Client: The target is the FlgD/Vpr Ig-like domain-containing protein from unclassified Elusimicrobiota.
Target sequence: MNKNTVHFVVCLFSIIASSYSFAEVAGALPKSPETLSRYSFYKAAERFSLTSVRPKIFCPDEADESVAKVCFTIDNPNFSEVSSTIYDINGNVVKVSLTEEGTELFSWDGRDSDNNVVSSGVYIYQLEADGKVVNGTVVVAR
Starting nanobody sequence: QVQLQESGGGLVQAGGSLRLSCAASGNLALLRVVGWYRQAPGKEREFVAAINSDGLTKYADSVKGRFTISRDNAKNTVYLQMNSLKPEDTAVYYCASNGLEYWGQGTQVTVSS

Here is the predicted structure of the unmutated complex.
Amino acid sequence: MNKNTVHFVVCLFSIIASSYSFAEVAGALPKSPETLSRYSFYKAAERFSLTSVRPKIFCPDEADESVAKVCFTIDNPNFSEVSSTIYDINGNVVKVSLTEEGTELFSWDGRDSDNNVVSSGVYIYQLEADGKVVNGTVVVAR
Amino acid sequence: QVQLQESGGGLVQAGGSLRLSCAASGNLALLRVVGWYRQAPGKEREFVAAINSDGLTKYADSVKGRFTISRDNAKNTVYLQMNSLKPEDTAVYYCASNGLEYWGQGTQVTVSS
């Protein structure tokens, strides 16, 4: 395999960490009439969702792109337009319209709207589509 | 673990056609979205086309009207029909799903002028 030709953004990190997000994963497949009713609600809500954020701590100053960007993997089966924003911990907008890598992948390189690398710290991401908002935190380490 | 395998690439003259295949080693129906991406030397990967489990499609503007994505669940395969090829379509083409979580090894497409 040719590992050294990678100039494209490779968001294949912390596969191990995928098991840590089980709390937000839709639960086991329904087995009962009551569970099937709740499954109907989950199915409707599954149109847009966030499936992973990797790495949760990233280092924009590093040359290795695997740690220099954070990648957001989503389920977007209806190909909805996705709004994306980064806020600092005080709620100020840092960046809008994160890099779209495809219909189901976004990335942030830790730069603000002026293309300056932000300070080390905790930042809040927000993605929105189909009337559903998902958010959480990522850490920039310089 | 689902594996994806691309095939169908090759050398073709401008104006020509190729059909790429993306065969899944697991059940393709488990992949709600499958997409084609491409990367030319010295460039970042770019989105080409995607298809969902219901047959809804989306295309990059640069290929709209020339490329057609389709899926055949019986053959467990997604296809990219590429017509009216241009030299700028030269790239390694990858099929992938779920934000590149499932990723093929790529197939080279070269379009000579």
């Amino acid at each position: 395999m040719n590992k050294n030709t990678v100039h494209f953004v490779v968001c294949l990190f912390s596969i191990i960490a995928s098991s840590y997000s089980f709390a937000e994963v839709a639960g086991a497949l329904p087995k009962s009439p009551e569970t099937l009713s709740r499954y109907s609600f989950y199915k409707a809500a599954e149109r847009f969702s966030l499936t992973s954020v990797r790495p949760k701590i990233f280092c924009p100053d590093e040359a290795d792109e695997s740690v220099a960007k954070v990648c957001f993997t989503i389920d977007n089966p209806n190909f909805s337009e996705v709004s994306s924003t980064i806020y600092d911990i005080n709620g100020n907008v840092v960046k809008v319209s994160l890099t779209e890598e495809g219909t189901e992948l976004f990335s942030w390189d830790g730069r603000d709207s002026d293309n300056n690398v932000v300070s080390s710290g905790v930042y809040i991401y927000q993605l929105e589509a189909d009337g559903k908002v998902v958010n959480g935190t990522v850490v920039v380490a310089r | 673990q689902v594996q994806l395998q691309e095939s169908g690439g090759g050398l073709v003259q401008a104006g020509g056609s190729l059909r790429l295949s993306c065969a899944a080693s697991g059940n393709l129906a488990l992949l709600r979205v499958v997409g084609w991406y491409r990367q030319a030397p010295g460039k970042e990967r770019e989105f080409v086309a995607a298809i969902n489990s219901d047959g809804l499609t989306k295309y990059a503007d640069s290929v709209k009207g020339r490329f057609t994505i389709s899926r055949d669940n019986a053959k467990n395969t997604v296809y990219l029909q590429m017509n009216s090829l241009k030299p700028e379509d030269t790239a390694v083409y990858y099929c992938a799903s779920n934000g590149l979580e499932y990723w093929g090894q790529g197939t080279q497409v070269t379009v000579s002028s």
Every structure and every verdict here is a prediction model's reading of the interface, not a laboratory result.

Client: Counting binder residues straight along the chain, Leu56 is in CDR2, the second binding loop. Does Leu56His leave binding unchanged?

Consultant: No, binding is predicted to go down. In the template, here the starting design, Leu56 rests against the target's Asn78 and Phe79. With His56 the model settles on no trustworthy placement, so there are no new contacts to read. A plausible reason is that histidine, being more polar, suits the greasy ring of Phe79 less well. The template stays as it is.

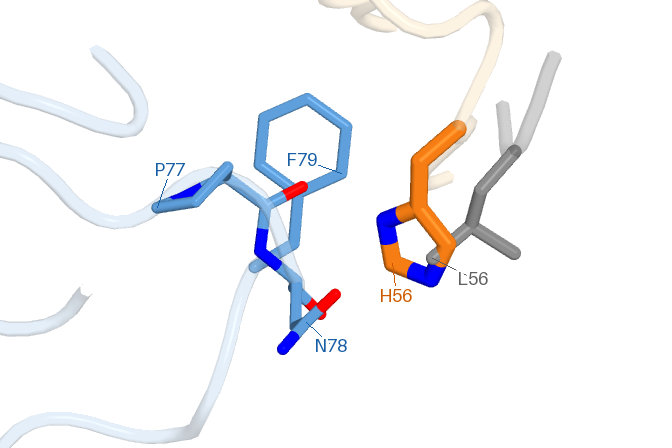
Close-up of Leu56His, with the old side chain in gray, the new one in orange and target residues Pro77, Asn78 and Phe79 in blue. In every panel, a dashed line is a polar contact in that particular model; the text follows the consensus of the predictions, so the two can differ.

Client: Gly99 is in CDR3. Could Gly99Ala give the binder a tighter hold on the target?

Consultant: No, the predicted hold stays similar. Gly99 only grazes the target's Thr73, Glu104 and Leu105, and Ala99 only grazes its Ile15. The whole pose shifts, and the binder's Glu44 no longer sits near the target's Glu101, a pairing of like charges. Losing that should help if anything, so the contacts don't really explain the level result. The template is kept.

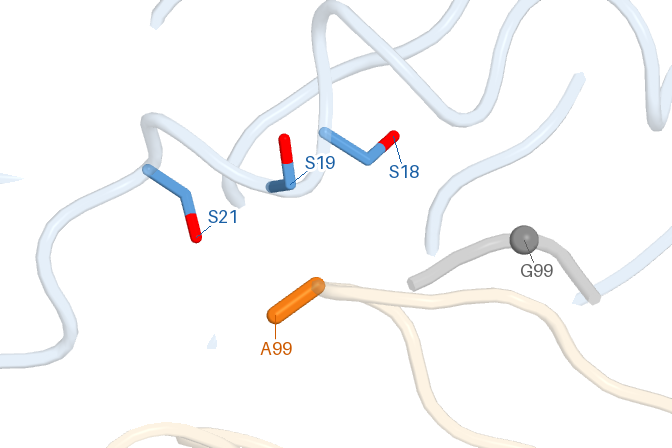
Close-up of Gly99Ala, the old binder laid onto the new pose, with target residues Ser18, Ser19 and Ser21.

Client: Would the Ser53Asp variant, a CDR2 mutation, hurt the binder's grip on the target?

Consultant: No, it is predicted to improve it. Ser53 has no steady partner on the target, whereas Asp53 forms a salt bridge, a pairing of opposite charges, with the target's Arg47. The pose also shifts: the binder's Arg32 now lies near Arg47, a like-charge neighbor, while its Glu44 moves away from the target's Glu101. The new charge pair probably accounts for much of the gain. Asp53 is carried forward into the template.

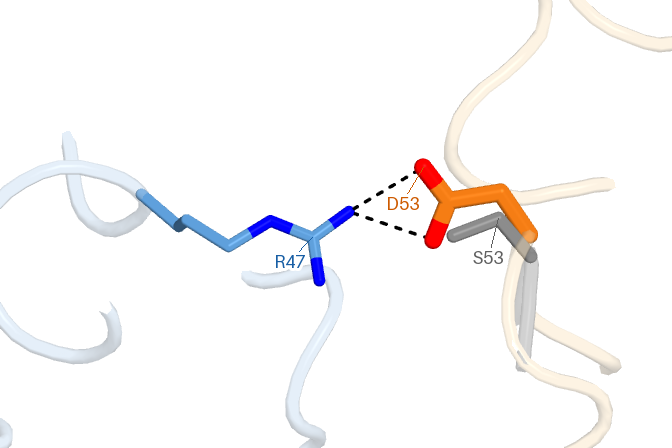
Close-up of Ser53Asp, with target residue Arg47.

Client: Next, two mutations together: Asn52Gly in CDR2 and Glu101Asp in CDR3. Would this variant be preferred over the template for engaging the target?

Consultant: No, the template is predicted to bind far better. The side chain of Asn52 hydrogen-bonds to the backbone of the target's Pro77 and lies against Pro77 and Phe79. The binder's own Glu101 has no steady contact to lose. The model finds no dependable placement for the variant. Glycine has no side chain to do what Asn52 does, which may be the larger part of the damage, but the paired test cannot prove it. Neither mutation is kept.

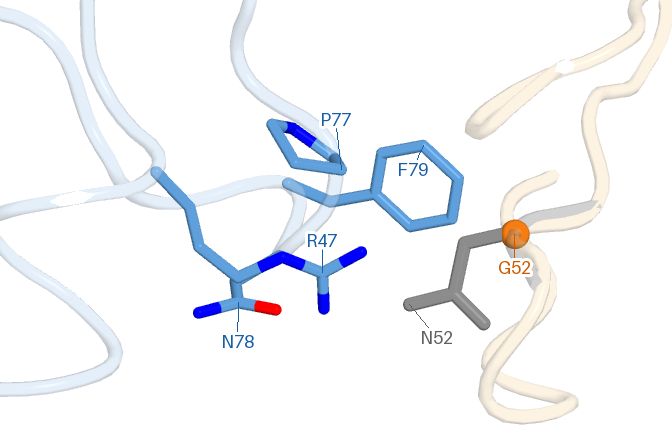
Close-up of Asn52Gly, the variant laid onto the earlier design's pose, with target residues Arg47, Pro77, Asn78 and Phe79.

Client: What is the expected binding outcome of Asn98Pro, in CDR3?

Consultant: Probably improved binding. Asn98 just brushes the target's Glu104, while Pro98 sits against its Leu105, a better match for a nonpolar side chain. The pose moves too. The binder's Tyr37 and Phe47 now rest on the target's Glu101, and its Glu44 pairs with Lys69; in exchange, Phe47 leaves Thr103 and Leu56 leaves Asn78. The gain may owe as much to that rearrangement as to proline itself. Pro98 joins Asp53 in the template.

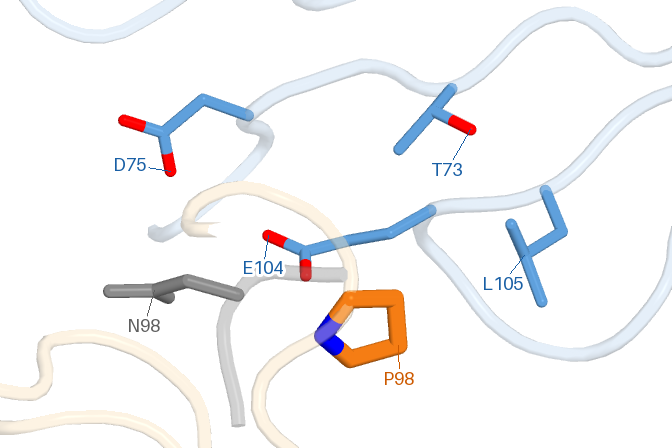
Close-up of Asn98Pro, with target residues Thr73, Asp75, Glu104 and Leu105.

Client: How would binding to the target shift if the binder took on Val33Ile, in CDR1?

Consultant: It would likely weaken. Val33 nestles against the target's Pro77, Phe79 and Glu104; Ile33 keeps all three and adds Asn76. The losses lie elsewhere: the binder's Glu44 drops its salt bridge with Lys69, the backbone of Gly99 drops its hydrogen bond to Thr51, and the binder's Glu101 leaves Thr51. Perhaps the slightly larger side chain disturbs the fit around it. The template keeps Val33.

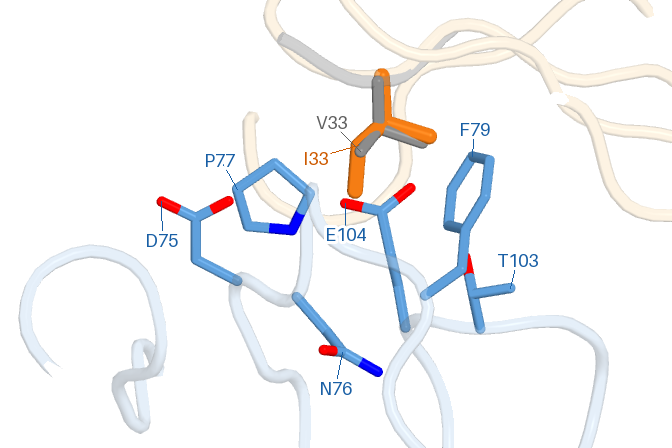
Close-up of Val33Ile, with target residues Asp75, Asn76, Pro77, Phe79, Thr103 and Glu104.

Client: Does Arg32Gln, also in CDR1, leave binding unchanged?

Consultant: No, binding is predicted to go down. Arg32 makes a salt bridge with the target's Asp75 and lies along Pro77, though it also sits near the like-charged Arg47. Gln32 stays on Pro77 and gains a hydrogen bond to Arg47, but it carries no charge to pair with Asp75. The lost salt bridge seems to matter more than the relief from Arg47. Arg32 stays.

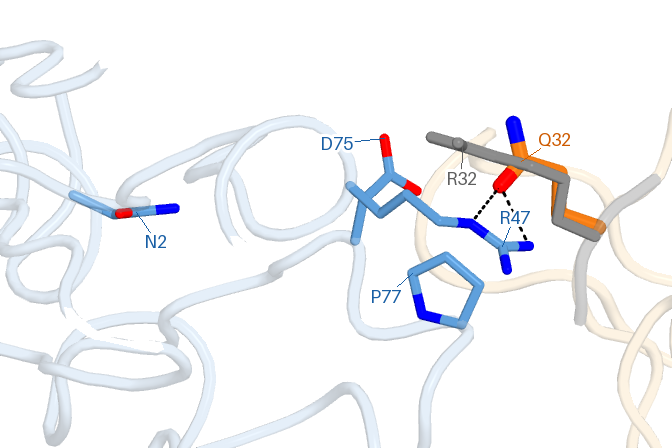
Close-up of Arg32Gln, with target residues Asn2, Arg47, Asp75 and Pro77.

Client: Could Gly99Glu give the binder a tighter hold on the target?

Consultant: No, a looser hold is predicted. In the current template, the backbone of Gly99 hydrogen-bonds to the target's Thr51 and Glu104; Glu99 has no steady contact at all. The pose shifts, bringing Phe47 to Thr103, Lys58 into a salt bridge with the target's Glu100, and Pro98 onto Glu104. But Val33 leaves Glu104, Tyr37 leaves the target's Glu101, and Glu44 loses Lys69. A negative charge is probably unwelcome so close to the target's Glu104. Gly99 is retained.

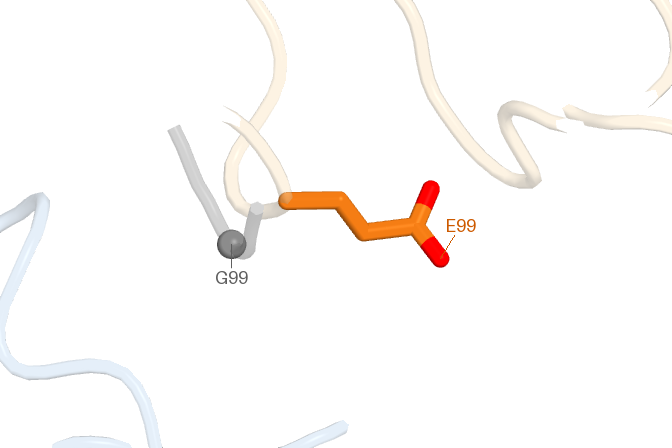
Close-up of Gly99Glu, the old binder laid onto the new pose, with no target residue close enough to be drawn.

Client: Would the Asn52Phe variant hurt the binder's grip on the target?

Consultant: Yes, it is predicted to weaken binding severely. Asn52 still holds the backbone of the target's Pro77 by a side-chain hydrogen bond and touches Phe79. For Phe52 the model offers no reliable placement. Phenylalanine might seem a natural neighbor for Phe79, but its side chain cannot form the hydrogen bond and is much bulkier. The template keeps Asn52.

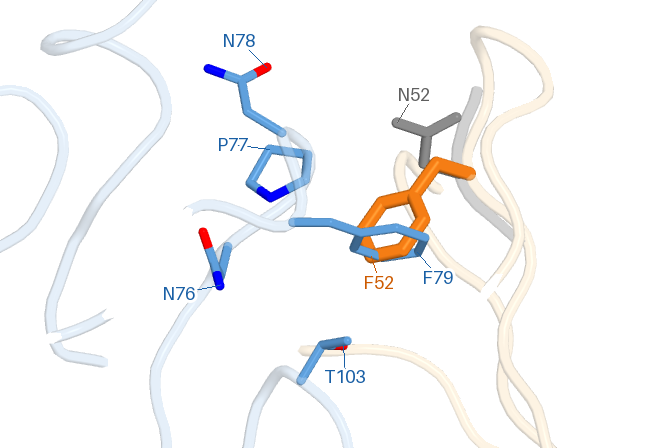
Close-up of Asn52Phe, the variant laid onto the earlier design's pose, with target residues Asn76, Pro77, Asn78, Phe79 and Thr103.

Client: Would the variant with both Arg32Tyr and Gly99Arg be preferred over the template for engaging the target?

Consultant: No, the template is predicted to bind better. Tyr32 merely skims the target's Arg47 and Pro77, giving up the salt bridge Arg32 has with Asp75. Arg99 takes over that salt bridge and keeps a backbone hydrogen bond to Glu104, but the one to Thr51 is gone, as is the contact between the binder's Glu101 and Thr51. The charge pair seems to have been moved rather than added. The two effects cannot be separated here, and neither mutation is kept.

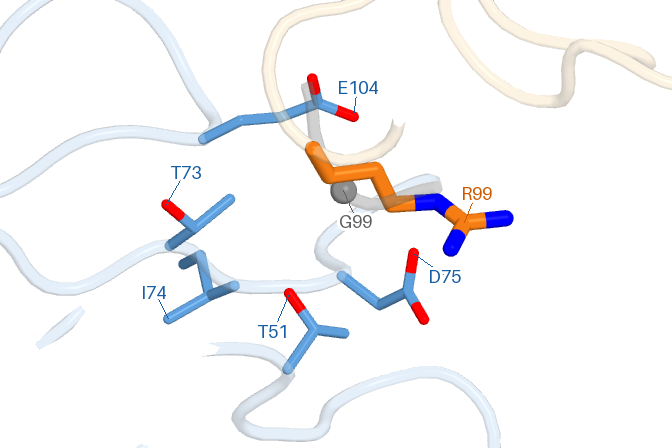
Close-up of Gly99Arg, with target residues Thr51, Thr73, Ile74, Asp75 and Glu104.

Client: What is the expected binding outcome of Asp53Glu?

Consultant: Probably unchanged binding. Asp53 forms a salt bridge with the target's Arg47, and so does Glu53. The two side chains carry the same charge and differ only in length, so the model apparently accepts either. With nothing gained, Asp53 remains in the template.

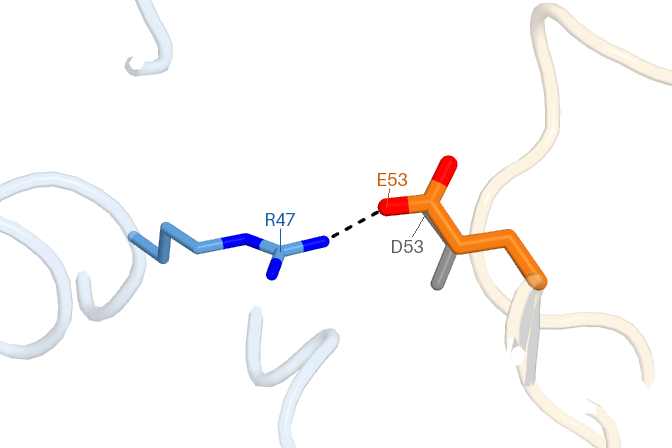
Close-up of Asp53Glu, the old binder laid onto the new pose, with target residue Arg47.

Client: How would binding to the target shift if the binder took on Asn52Val?

Consultant: It would likely weaken, and by a large margin. Again the template's Asn52 supplies a side-chain hydrogen bond to the backbone of the target's Pro77 and contact with Phe79, and again the replacement gets no credible placement. Valine is closer to asparagine in size than phenylalanine is, but its side chain cannot hydrogen-bond either, which points to the polar group as the feature that counts. Asn52 stays.

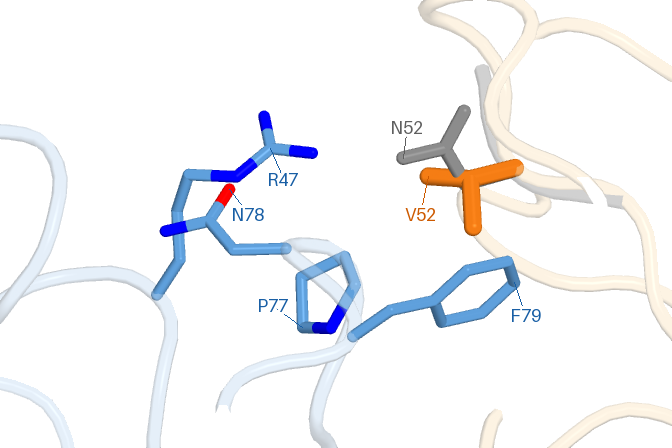
Close-up of Asn52Val, the variant laid onto the earlier design's pose, with target residues Arg47, Pro77, Asn78 and Phe79.

Client: Does pairing Arg32Asn with Val33Arg leave binding unchanged?

Consultant: No, binding is predicted to go down steeply. Asn32 keeps only Pro77 on the target and loses the salt bridge with Asp75. Arg33 picks that up, adds one with Glu104, and still touches Pro77, Phe79 and Glu104. The pose shifts as well: Phe47 trades the target's Glu101 for Thr103, Asn52 hydrogen-bonds to Asn78, and Leu56 regains Asn78, while Tyr37 loses Glu101 and Glu44 loses Lys69. Placing a charge where a small nonpolar side chain sat may be costly, though the pair can't be untangled. The template is unchanged.

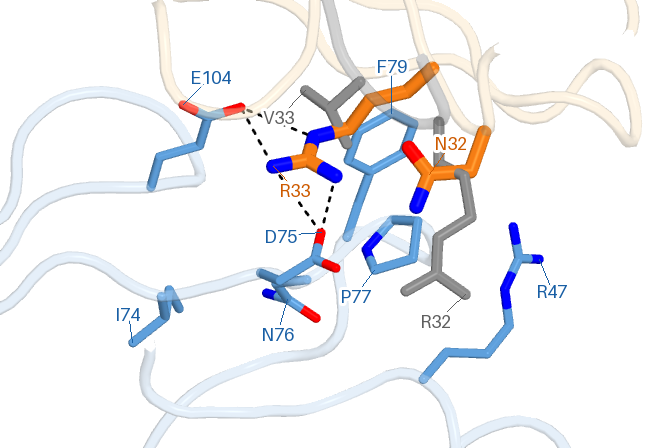
Close-up of Val33Arg and Arg32Asn, with target residues Arg47, Ile74, Asp75, Asn76, Pro77, Phe79 and Glu104.

Client: Could Ser97Lys, in CDR3, give the binder a tighter hold on the target?

Consultant: No, a looser hold is predicted. Ser97 has only a glancing contact with the target's Glu104, whereas Lys97 forms salt bridges with both Asp75 and Glu104. Yet the pose shifts, the backbone of Gly99 loses its hydrogen bonds to Thr51 and Glu104, and Tyr37 leaves the target's Glu101. The new charge pairs apparently don't repay those losses. Ser97 is kept.

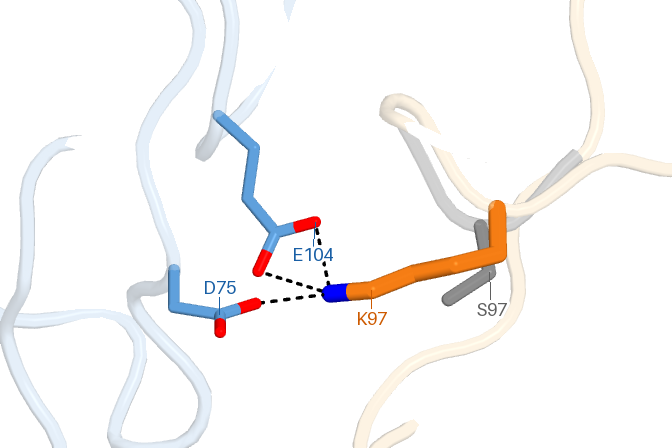
Close-up of Ser97Lys, with target residues Asp75 and Glu104.

Client: Would the variant joining Gly99Ala to Leu100Gly hurt the binder's grip on the target?

Consultant: No, it is predicted to improve it. Ala99 keeps the backbone hydrogen bond to the target's Thr51, loses the one to Glu104, and gains contact with Asp75. Leu100 only skims Asp75, so Gly100 gives up little. Nearby, Pro98 now also rests on Glu104, while the binder's Glu101 leaves Thr51. Two small residues may let the loop sit more comfortably. Gly99Ala alone was level in the starting design, but that was a different background, so the credit stays shared. Both mutations enter the template.

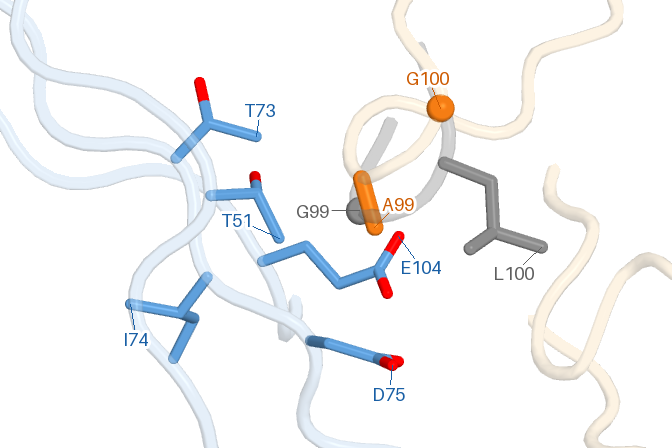
Close-up of Gly99Ala and Leu100Gly, with target residues Thr51, Thr73, Ile74, Asp75 and Glu104.

Client: Would the variant with Lys58Gln in CDR2 and Ser97Tyr in CDR3 be preferred over the template for engaging the target?

Consultant: No, the template is predicted to bind far better. Lys58 lies against the target's Phe79 and Thr103, and Ser97 only brushes Glu104. The model finds no convincing placement for the variant, so the contacts can't show which mutation does the harm. Tyrosine's bulk in place of a small serine is one possible cause. Neither is kept.

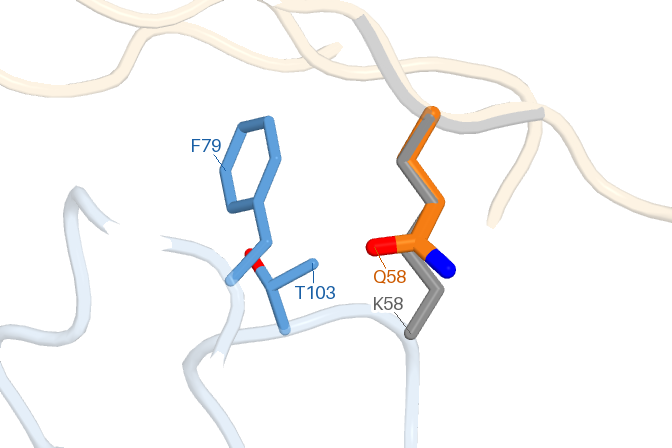
Close-up of Lys58Gln, the variant laid onto the earlier design's pose, with target residues Phe79 and Thr103.

Client: Which design stands as the overall best?

Consultant: The template carrying Ser53Asp, Asn98Pro, Gly99Ala and Leu100Gly, which is predicted to bind far better than the starting design.
Final design: QVQLQESGGGLVQAGGSLRLSCAASGNLALLRVVGWYRQAPGKEREFVAAINDDGLTKYADSVKGRFTISRDNAKNTVYLQMNSLKPEDTAVYYCASPAGEYWGQGTQVTVSS

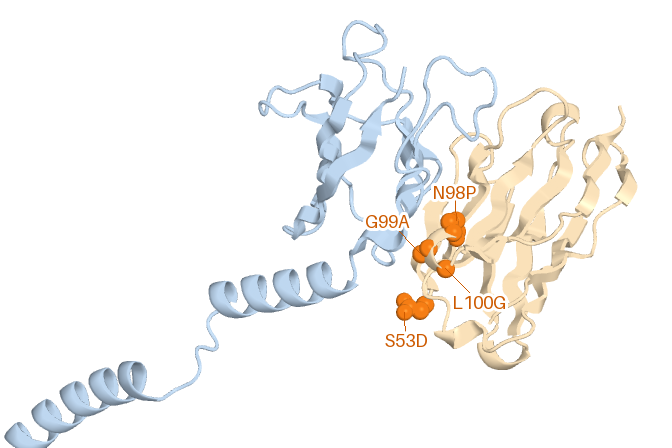
The whole final complex, with the target in pale blue, the binder in pale orange and the side chains that differ from the start as orange spheres.

Client: What does this target want from a binder?

Consultant: The predictions favor three things. First, a polar side chain at 52 that can hydrogen-bond to the backbone of the target's Pro77. Asparagine does this; phenylalanine and valine each fail badly alone, and glycine fails in a pair.

Second, charges that match the target's. An acid at 53, Asp or Glu, answers Arg47. Arginine at 32 answers Asp75; glutamine is worse alone, and tyrosine and asparagine are worse in pairs. Arg45 also pairs with the target's Glu101, though no variant tests it.

Third, modest nonpolar side chains around Pro77, Phe79 and Leu105: valine at 33, leucine at 56 and proline at 98. Even isoleucine at 33 is predicted to be worse.

In CDR3, small residues look best at 97 and 99. Glutamate at 99 and lysine at 97 both weaken predicted binding, as does arginine at 99 in its pair. Glycine at 100 is supported only alongside Ala99, and Lys58 is worth keeping, with its own role unproven.

What to avoid is losing the Asn52 hydrogen bond, or adding a charge for a new salt bridge at the expense of contacts already in place. Lys97 gains two such bridges and is still predicted to bind less well.